Researcher: The target is quinol monooxygenase YgiN from Micrococcales.

Target sequence: MTVALYAEFTATPGNLERVRTLIDEFAGVVRAEPGNIRFDAHSVEAHPASIFVYELYRDPAAFEAHLAAPAGAVFNRALTDLVEGGGSTLTMLAPVSISL

Starting minibinder: DNSDEELDAKIKALMDIFVRAALRAYRKAKSEGKSSGETTVMVMRASSKVLNKLKKLAGPSELEVLIEEYVKKYADGDEIDELYKILLYYLYAI

Folding the sequences together gives this model.
């Protein structure tokens, strides 16, 4: 059973380009995980500092491996000083119609 | 001051709700023989709305301290370390 979610975070003033660079680099690392199917980052057009990331993992074990990977901890530490609230929020999703 | 005390009380009330929801889901997953990955997903699904509210009120360092405090308050034995690990993964996840 796949695991799907989205993450949201908002760069503080002056930090958008740094946040964009960090998420682009992290996305490359996440996409290399054997169990990652999707990791797609977007900015909200009306509010470009707000980033939305759709994530999809093959199964719960793949998602647990993603959570445990050291690269995520490194990324989150770098993000702490660059975004509102010091981190992201996550929303778990149930599939309705997805393509693999 | 009074506004700081009200915020602190709100954070603690939400933390209480969050950890109890997470622990309930953890215990349900263990009773059903779920894998560690399945348990993690069940805990996150049961508690995500409350954690998202908490993240709007406090930074990750403060929340980490409170998570440890409240997990120790409600969980027993091996549950303490296992649930705390799951909740820290969750707190710091993308």

Modeller: All complexes here are computed, so binding outcomes are predictions rather than measurements.

Researcher: The first round makes N52F, K55H and A93N. Binder Asn52 hydrogen-bonds to the target backbone at Leu90, as Lys55 and Ala93 do at Ser88. True or false: these mutations would boost affinity.

Modeller: False; predicted affinity falls sharply. Phe52 and His55 rest against target Thr89, and Asn93 bonds to target Leu67 and Asn76. The original backbone bonds disappear, which may loosen the hold on the target's strand.

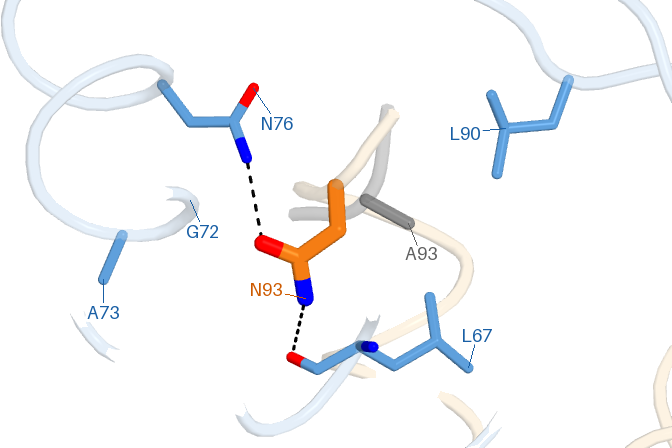
A93N near target Leu67 and Asn76, with the old side chain gray, the new orange and target residues blue. Dashes in these pictures mark polar contacts in a single prediction; the text follows the consensus of the predictions, so the two can differ.

Researcher: Binder Glu38 touches target Pro60, Tyr89 meets target Leu67 and Ala68, and Tyr90 meets target Leu90. Is E38M with Y89E and Y90G worth pursuing?

Modeller: Not for binding; the prediction is about unchanged. Met38 adds target Met1, Glu89 keeps only target Leu67, and Gly90 hardly reaches the target. Neither tyrosine seems essential, unless the methionine compensates.

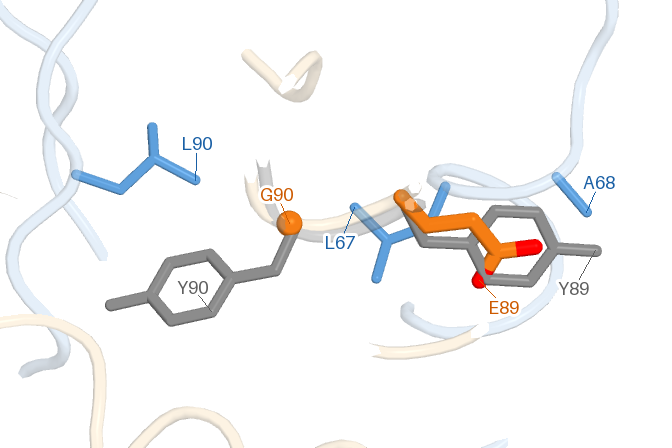
Y89E and Y90G beside target Leu67, Ala68 and Leu90.

Researcher: Binder Arg45 lies against target Met92, and Tyr92 bonds through its backbone to target Asn76. Is R45K with Y92W stronger or weaker than the incumbent, still our starting design?

Modeller: Neither; they are predicted to be on par. Both contacts survive, probably because lysine is similarly long and a backbone bond needs no particular side chain. Trp92 adds target Arg77 without evident benefit.

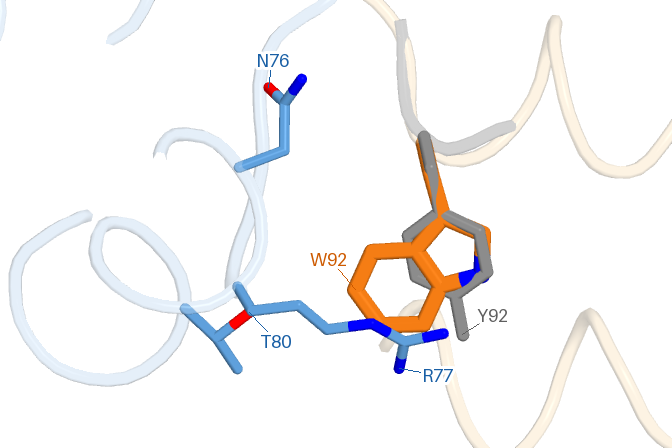
Y92W near target Asn76, Arg77 and Thr80.

Researcher: Binder Gly59 grazes target Gly85, while Tyr89 and Tyr92 engage target Leu67, Ala68 and Asn76. True or false: G59A, Y89N and Y92M would raise affinity.

Modeller: False; computed affinity stays level. Ala59 remains marginal, Asn89 keeps target Leu67, and Met92 in the binder preserves the backbone bond. These positions appear tolerant.

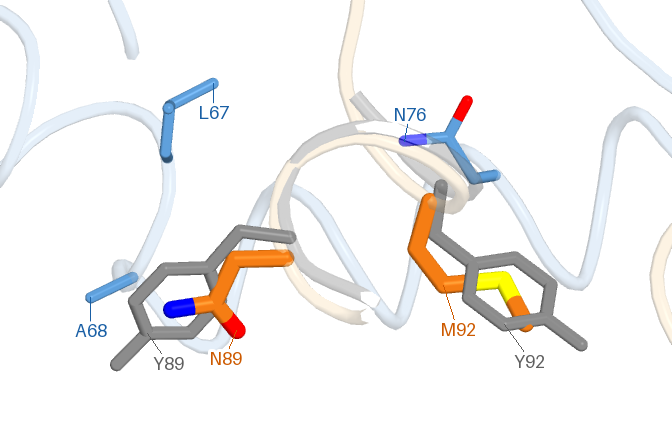
Y89N and Y92M with target Leu67, Ala68 and Asn76.

Researcher: Is R45Y with K55Q and Y89M worth pursuing? The old residues contact, respectively, target Met92, Ser88 and Thr89, and Leu67 and Ala68.

Modeller: Not for binding, which is expected to hold steady. Each replacement keeps those partners, though binder Asn52 stops packing against target Thr89. Glutamine, like lysine, donates a hydrogen bond to the target's Ser88 backbone, so the charge may be dispensable.

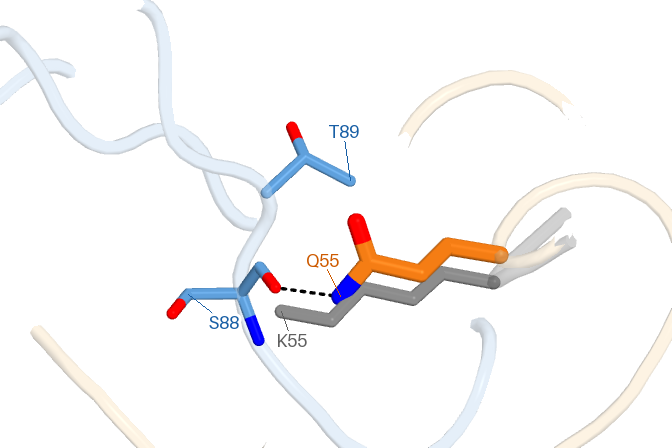
K55Q beside target Ser88 and Thr89.

Researcher: Next come N52W, K55L and A58Y. Binder Asn52 and Lys55 bond to the backbone around target Thr89, and Ala58 skims target Gly85. Stronger or weaker than the incumbent?

Modeller: Much weaker, as modelled. Trp52 touches target Thr89, Leu55 scarcely does, and Tyr58 finds no stable partner. Both hydrogen bonds vanish, and hydrophobic bulk probably serves exposed backbone poorly.

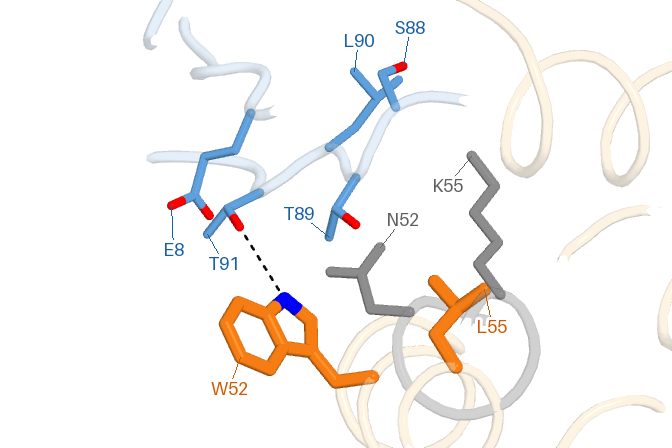
N52W and K55L along target Ser88 through Thr91.

Researcher: Binder Val41 nestles among target Val3, Pro60 and Phe63, while Asn52 and Lys55 hold that same backbone. True or false: V41W, N52H and K55Y would boost affinity.

Modeller: False; predicted affinity drops steeply. His52 keeps the bond to target Leu90 and adds one to Thr91, but Tyr55 loses its bond, and Trp41 trades target Pro60 and Phe63 for Met92. Tryptophan may be too large here, though the blame cannot be assigned.

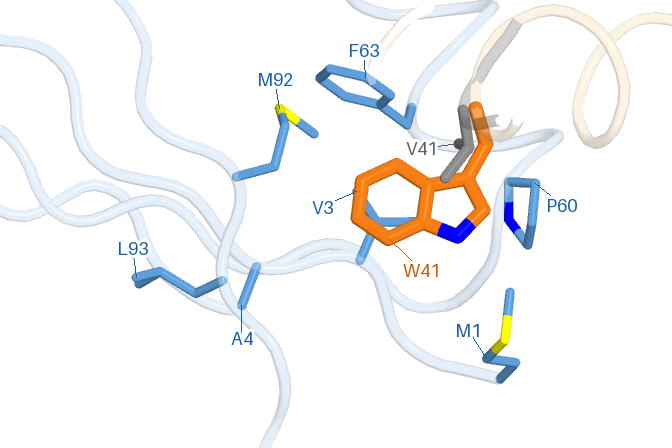
V41W among target Val3, Pro60, Phe63 and Met92.

Researcher: Binder Glu38 touches target Pro60, and Ala93 makes a backbone bond to target Ser88. Is E38D with A93L worth pursuing?

Modeller: No, it is predicted to bind worse. Both contacts persist, and Leu93 adds target Phe63, Leu67 and Leu90. The contacts do not explain the decline.

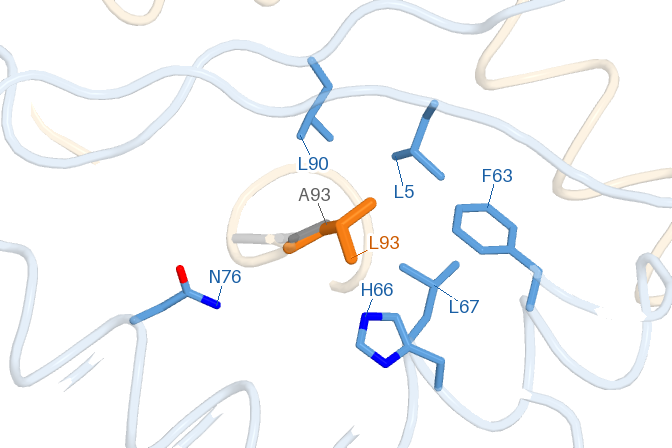
A93L near target Phe63, Leu67 and Leu90.

Researcher: Binder Asn52 bonds to target Leu90, and the terminal Ile94 sits among target Phe9, Phe26, Phe39 and Phe75. Is N52R with I94K stronger or weaker?

Modeller: Far weaker in the prediction, with no reliable placement from which to read contacts. Burying a charge among phenylalanines would be costly, though Arg52 may contribute too.

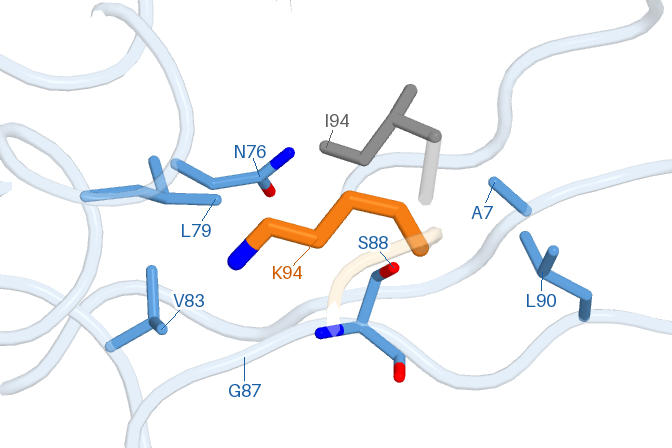
I94K, laid onto the earlier design's pose, near target Ala7, Leu79 and Leu90.

Researcher: Binder Thr40 only brushes target Glu64 and Leu67, while Met44 contacts target Phe63 and Met92. True or false: T40V with M44A would increase affinity.

Modeller: True, predicted affinity rises, and this becomes the incumbent. Val40 presses against target Phe63 and Glu64, Ala44 keeps target Met92, and binder Tyr90 gains target Phe63 and Leu67. Exchanging threonine's hydroxyl for a methyl plausibly suits this largely hydrophobic patch, while alanine may leave neighbours room.

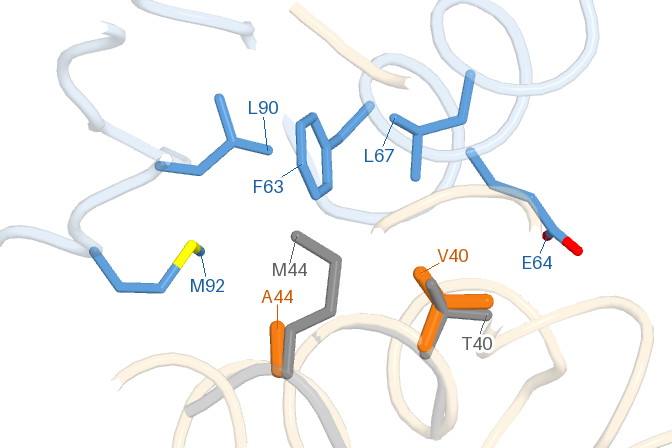
T40V and M44A facing target Phe63, Glu64 and Met92.

Researcher: Binder Ala44 now touches target Met92, and Tyr89 still covers target Leu67 and Ala68. Is A44Y with Y89F worth pursuing?

Modeller: No, modelled binding is worse. Phe89 keeps its partners, and Tyr44 adds packing and a hydrogen bond at target Leu90. Since binder position 89 has seemed tolerant, crowding at 44 is a possibility, although the contacts show no loss.

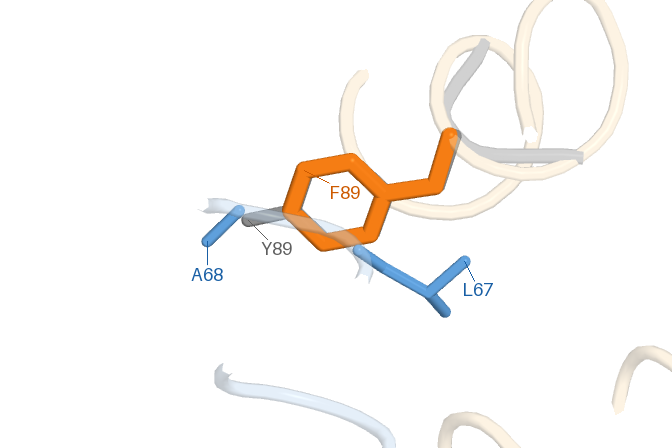
Y89F beside target Leu67 and Ala68.

Researcher: A44M and Y89R replace those same residues facing target Met92, Leu67 and Ala68. Stronger or weaker than the incumbent?

Modeller: Neither; computed binding is similar. Arg89 keeps both partners. Met44 regains target Phe63, while binder Val40, Val41 and Tyr90 lose it. That exchange may balance out, hinting that alanine is not essential to the earlier gain, though Y89R clouds the comparison.

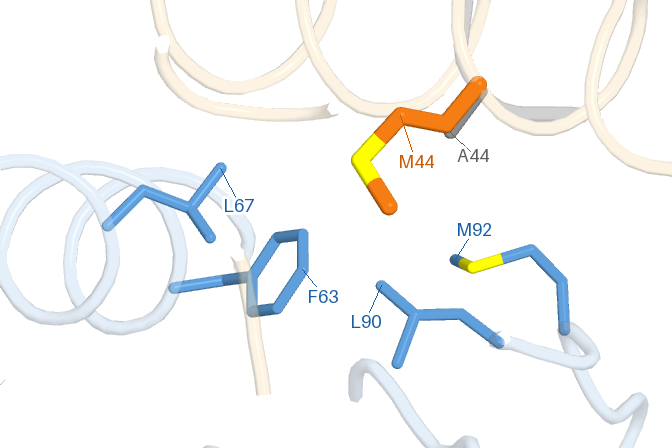
A44M near target Phe63 and Met92.

Researcher: Binder Tyr90 contacts target Phe63, Leu67 and Leu90, and Ile94 occupies the target's aromatic pocket. True or false: Y90R with I94N would boost affinity.

Modeller: False; expected affinity plunges, and the binder cannot be placed with confidence. Glycine was tolerated at binder position 90, so suspicion falls on polar Asn94, but arginine could also disrupt a hydrophobic patch.

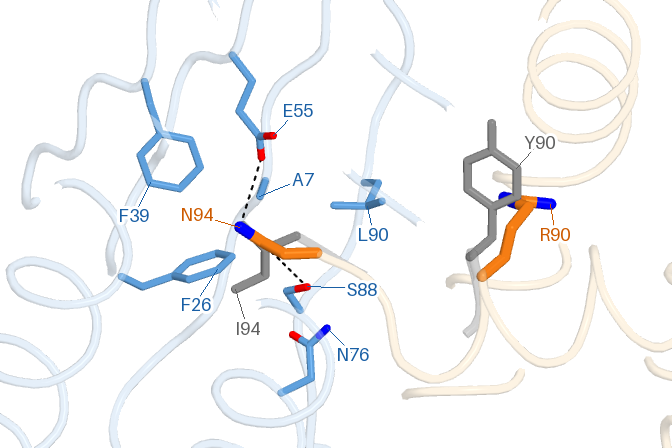
I94N and Y90R with target Phe26, Phe39 and Leu90.

Researcher: Is E38W with N52S and A93L worth pursuing? The old residues engage target Pro60, Thr89 and Leu90, and Ser88, respectively.

Modeller: No, predicted binding is far worse. Trp38 adds target Met1 and Leu93 adds target Leu67 and Leu90, but Ser52, perhaps too short, loses its hydrogen bond. Binder Ile94 also loses target Ala7 and His66, suggesting that the adjacent leucine may disturb its seating.

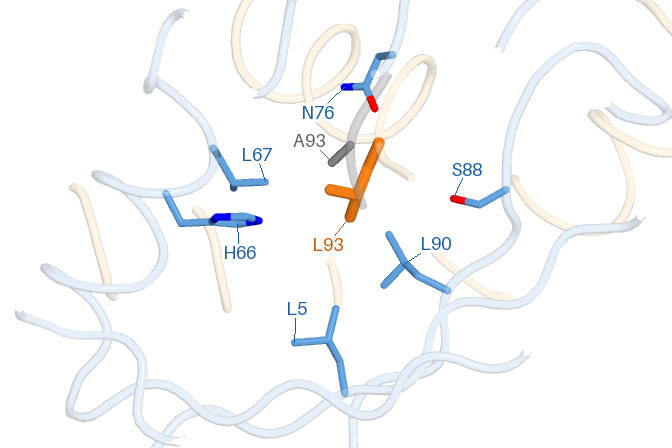
A93L near target His66, Leu67, Ser88 and Leu90.

Researcher: Binder Ser48 grazes target Leu90 and Met92, Tyr84 has no consistent partner, and Tyr89 touches target Leu67 and Ala68. Is S48T with Y84T and Y89W stronger or weaker?

Modeller: Stronger by prediction, and all three mutations carry forward. Trp89 extends to target Glu64, while Thr48 stays peripheral and Thr84 unengaged. The broader ring may cover the target helix better, even as binder Tyr90 loses target Phe63 and Leu90, but its contribution is not isolated.

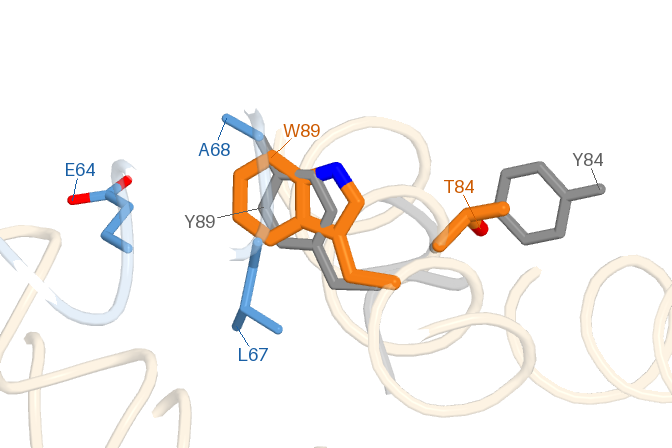
Y89W and Y84T with target Glu64, Leu67 and Ala68.

Researcher: Binder Asp1 and Ile11 make no lasting target contact. True or false: D1S with I11T would raise affinity.

Modeller: False; modelled affinity stays level, probably because neither replacement engages the target either. Binder Lys55 loses packing against target Thr89 at no apparent cost.

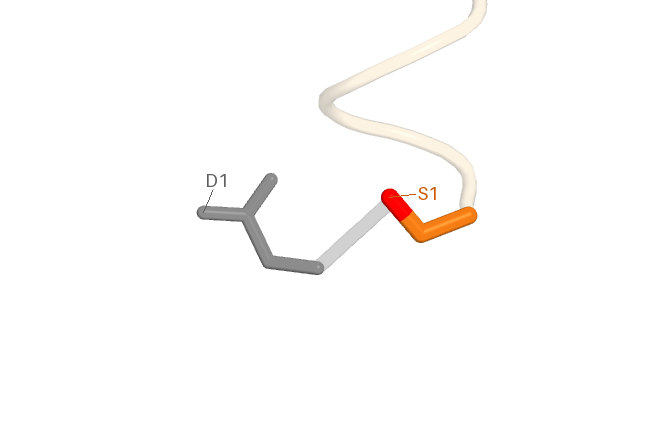
D1S, with the old binder laid onto the new pose and no target residue close enough to draw.

Researcher: Which design is best overall?

Modeller: The one carrying T40V, M44A, S48T, Y84T and Y89W. It is predicted to bind far better than the start, with a confidently modelled interface.

Its sequence: DNSDEELDAKIKALMDIFVRAALRAYRKAKSEGKSSGETVVMVARASTKVLNKLKKLAGPSELEVLIEEYVKKYADGDEIDELTKILLWYLYAI

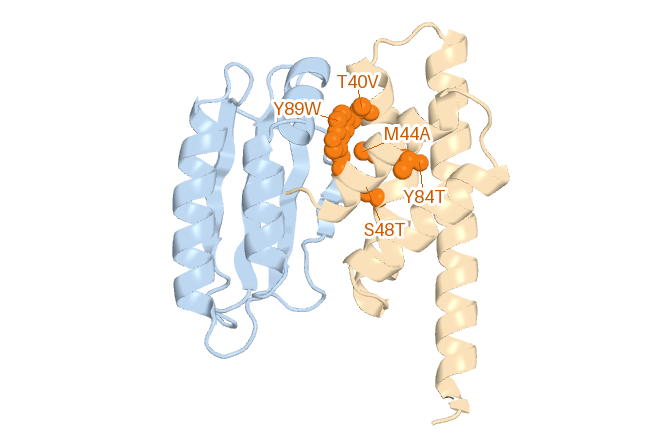
The final complex, with the target pale blue, the binder pale orange and side chains changed from the start as orange spheres.

Researcher: What does this target want from a binder?

Modeller: The predictions favor hydrophobic Ile94 in the target's phenylalanine pocket, preceded by a small Ala93. They favor Asn52 and a donor such as lysine or glutamine at 55, bonding to the target backbone at Leu90 and Ser88. Against the target helix from Pro60 to Ala68, they favor compact Val40 and Val41 and a broad Trp89, with alanine or methionine nearby at 44. Binder positions 45 and 92 appear permissive.

They disfavor charged or polar residues at binder position 94, replacing Asn52, leucine at 93, and large aromatics at 41 or 44, even when new contacts appear. Because the mutations come in groups, each preference remains an inference.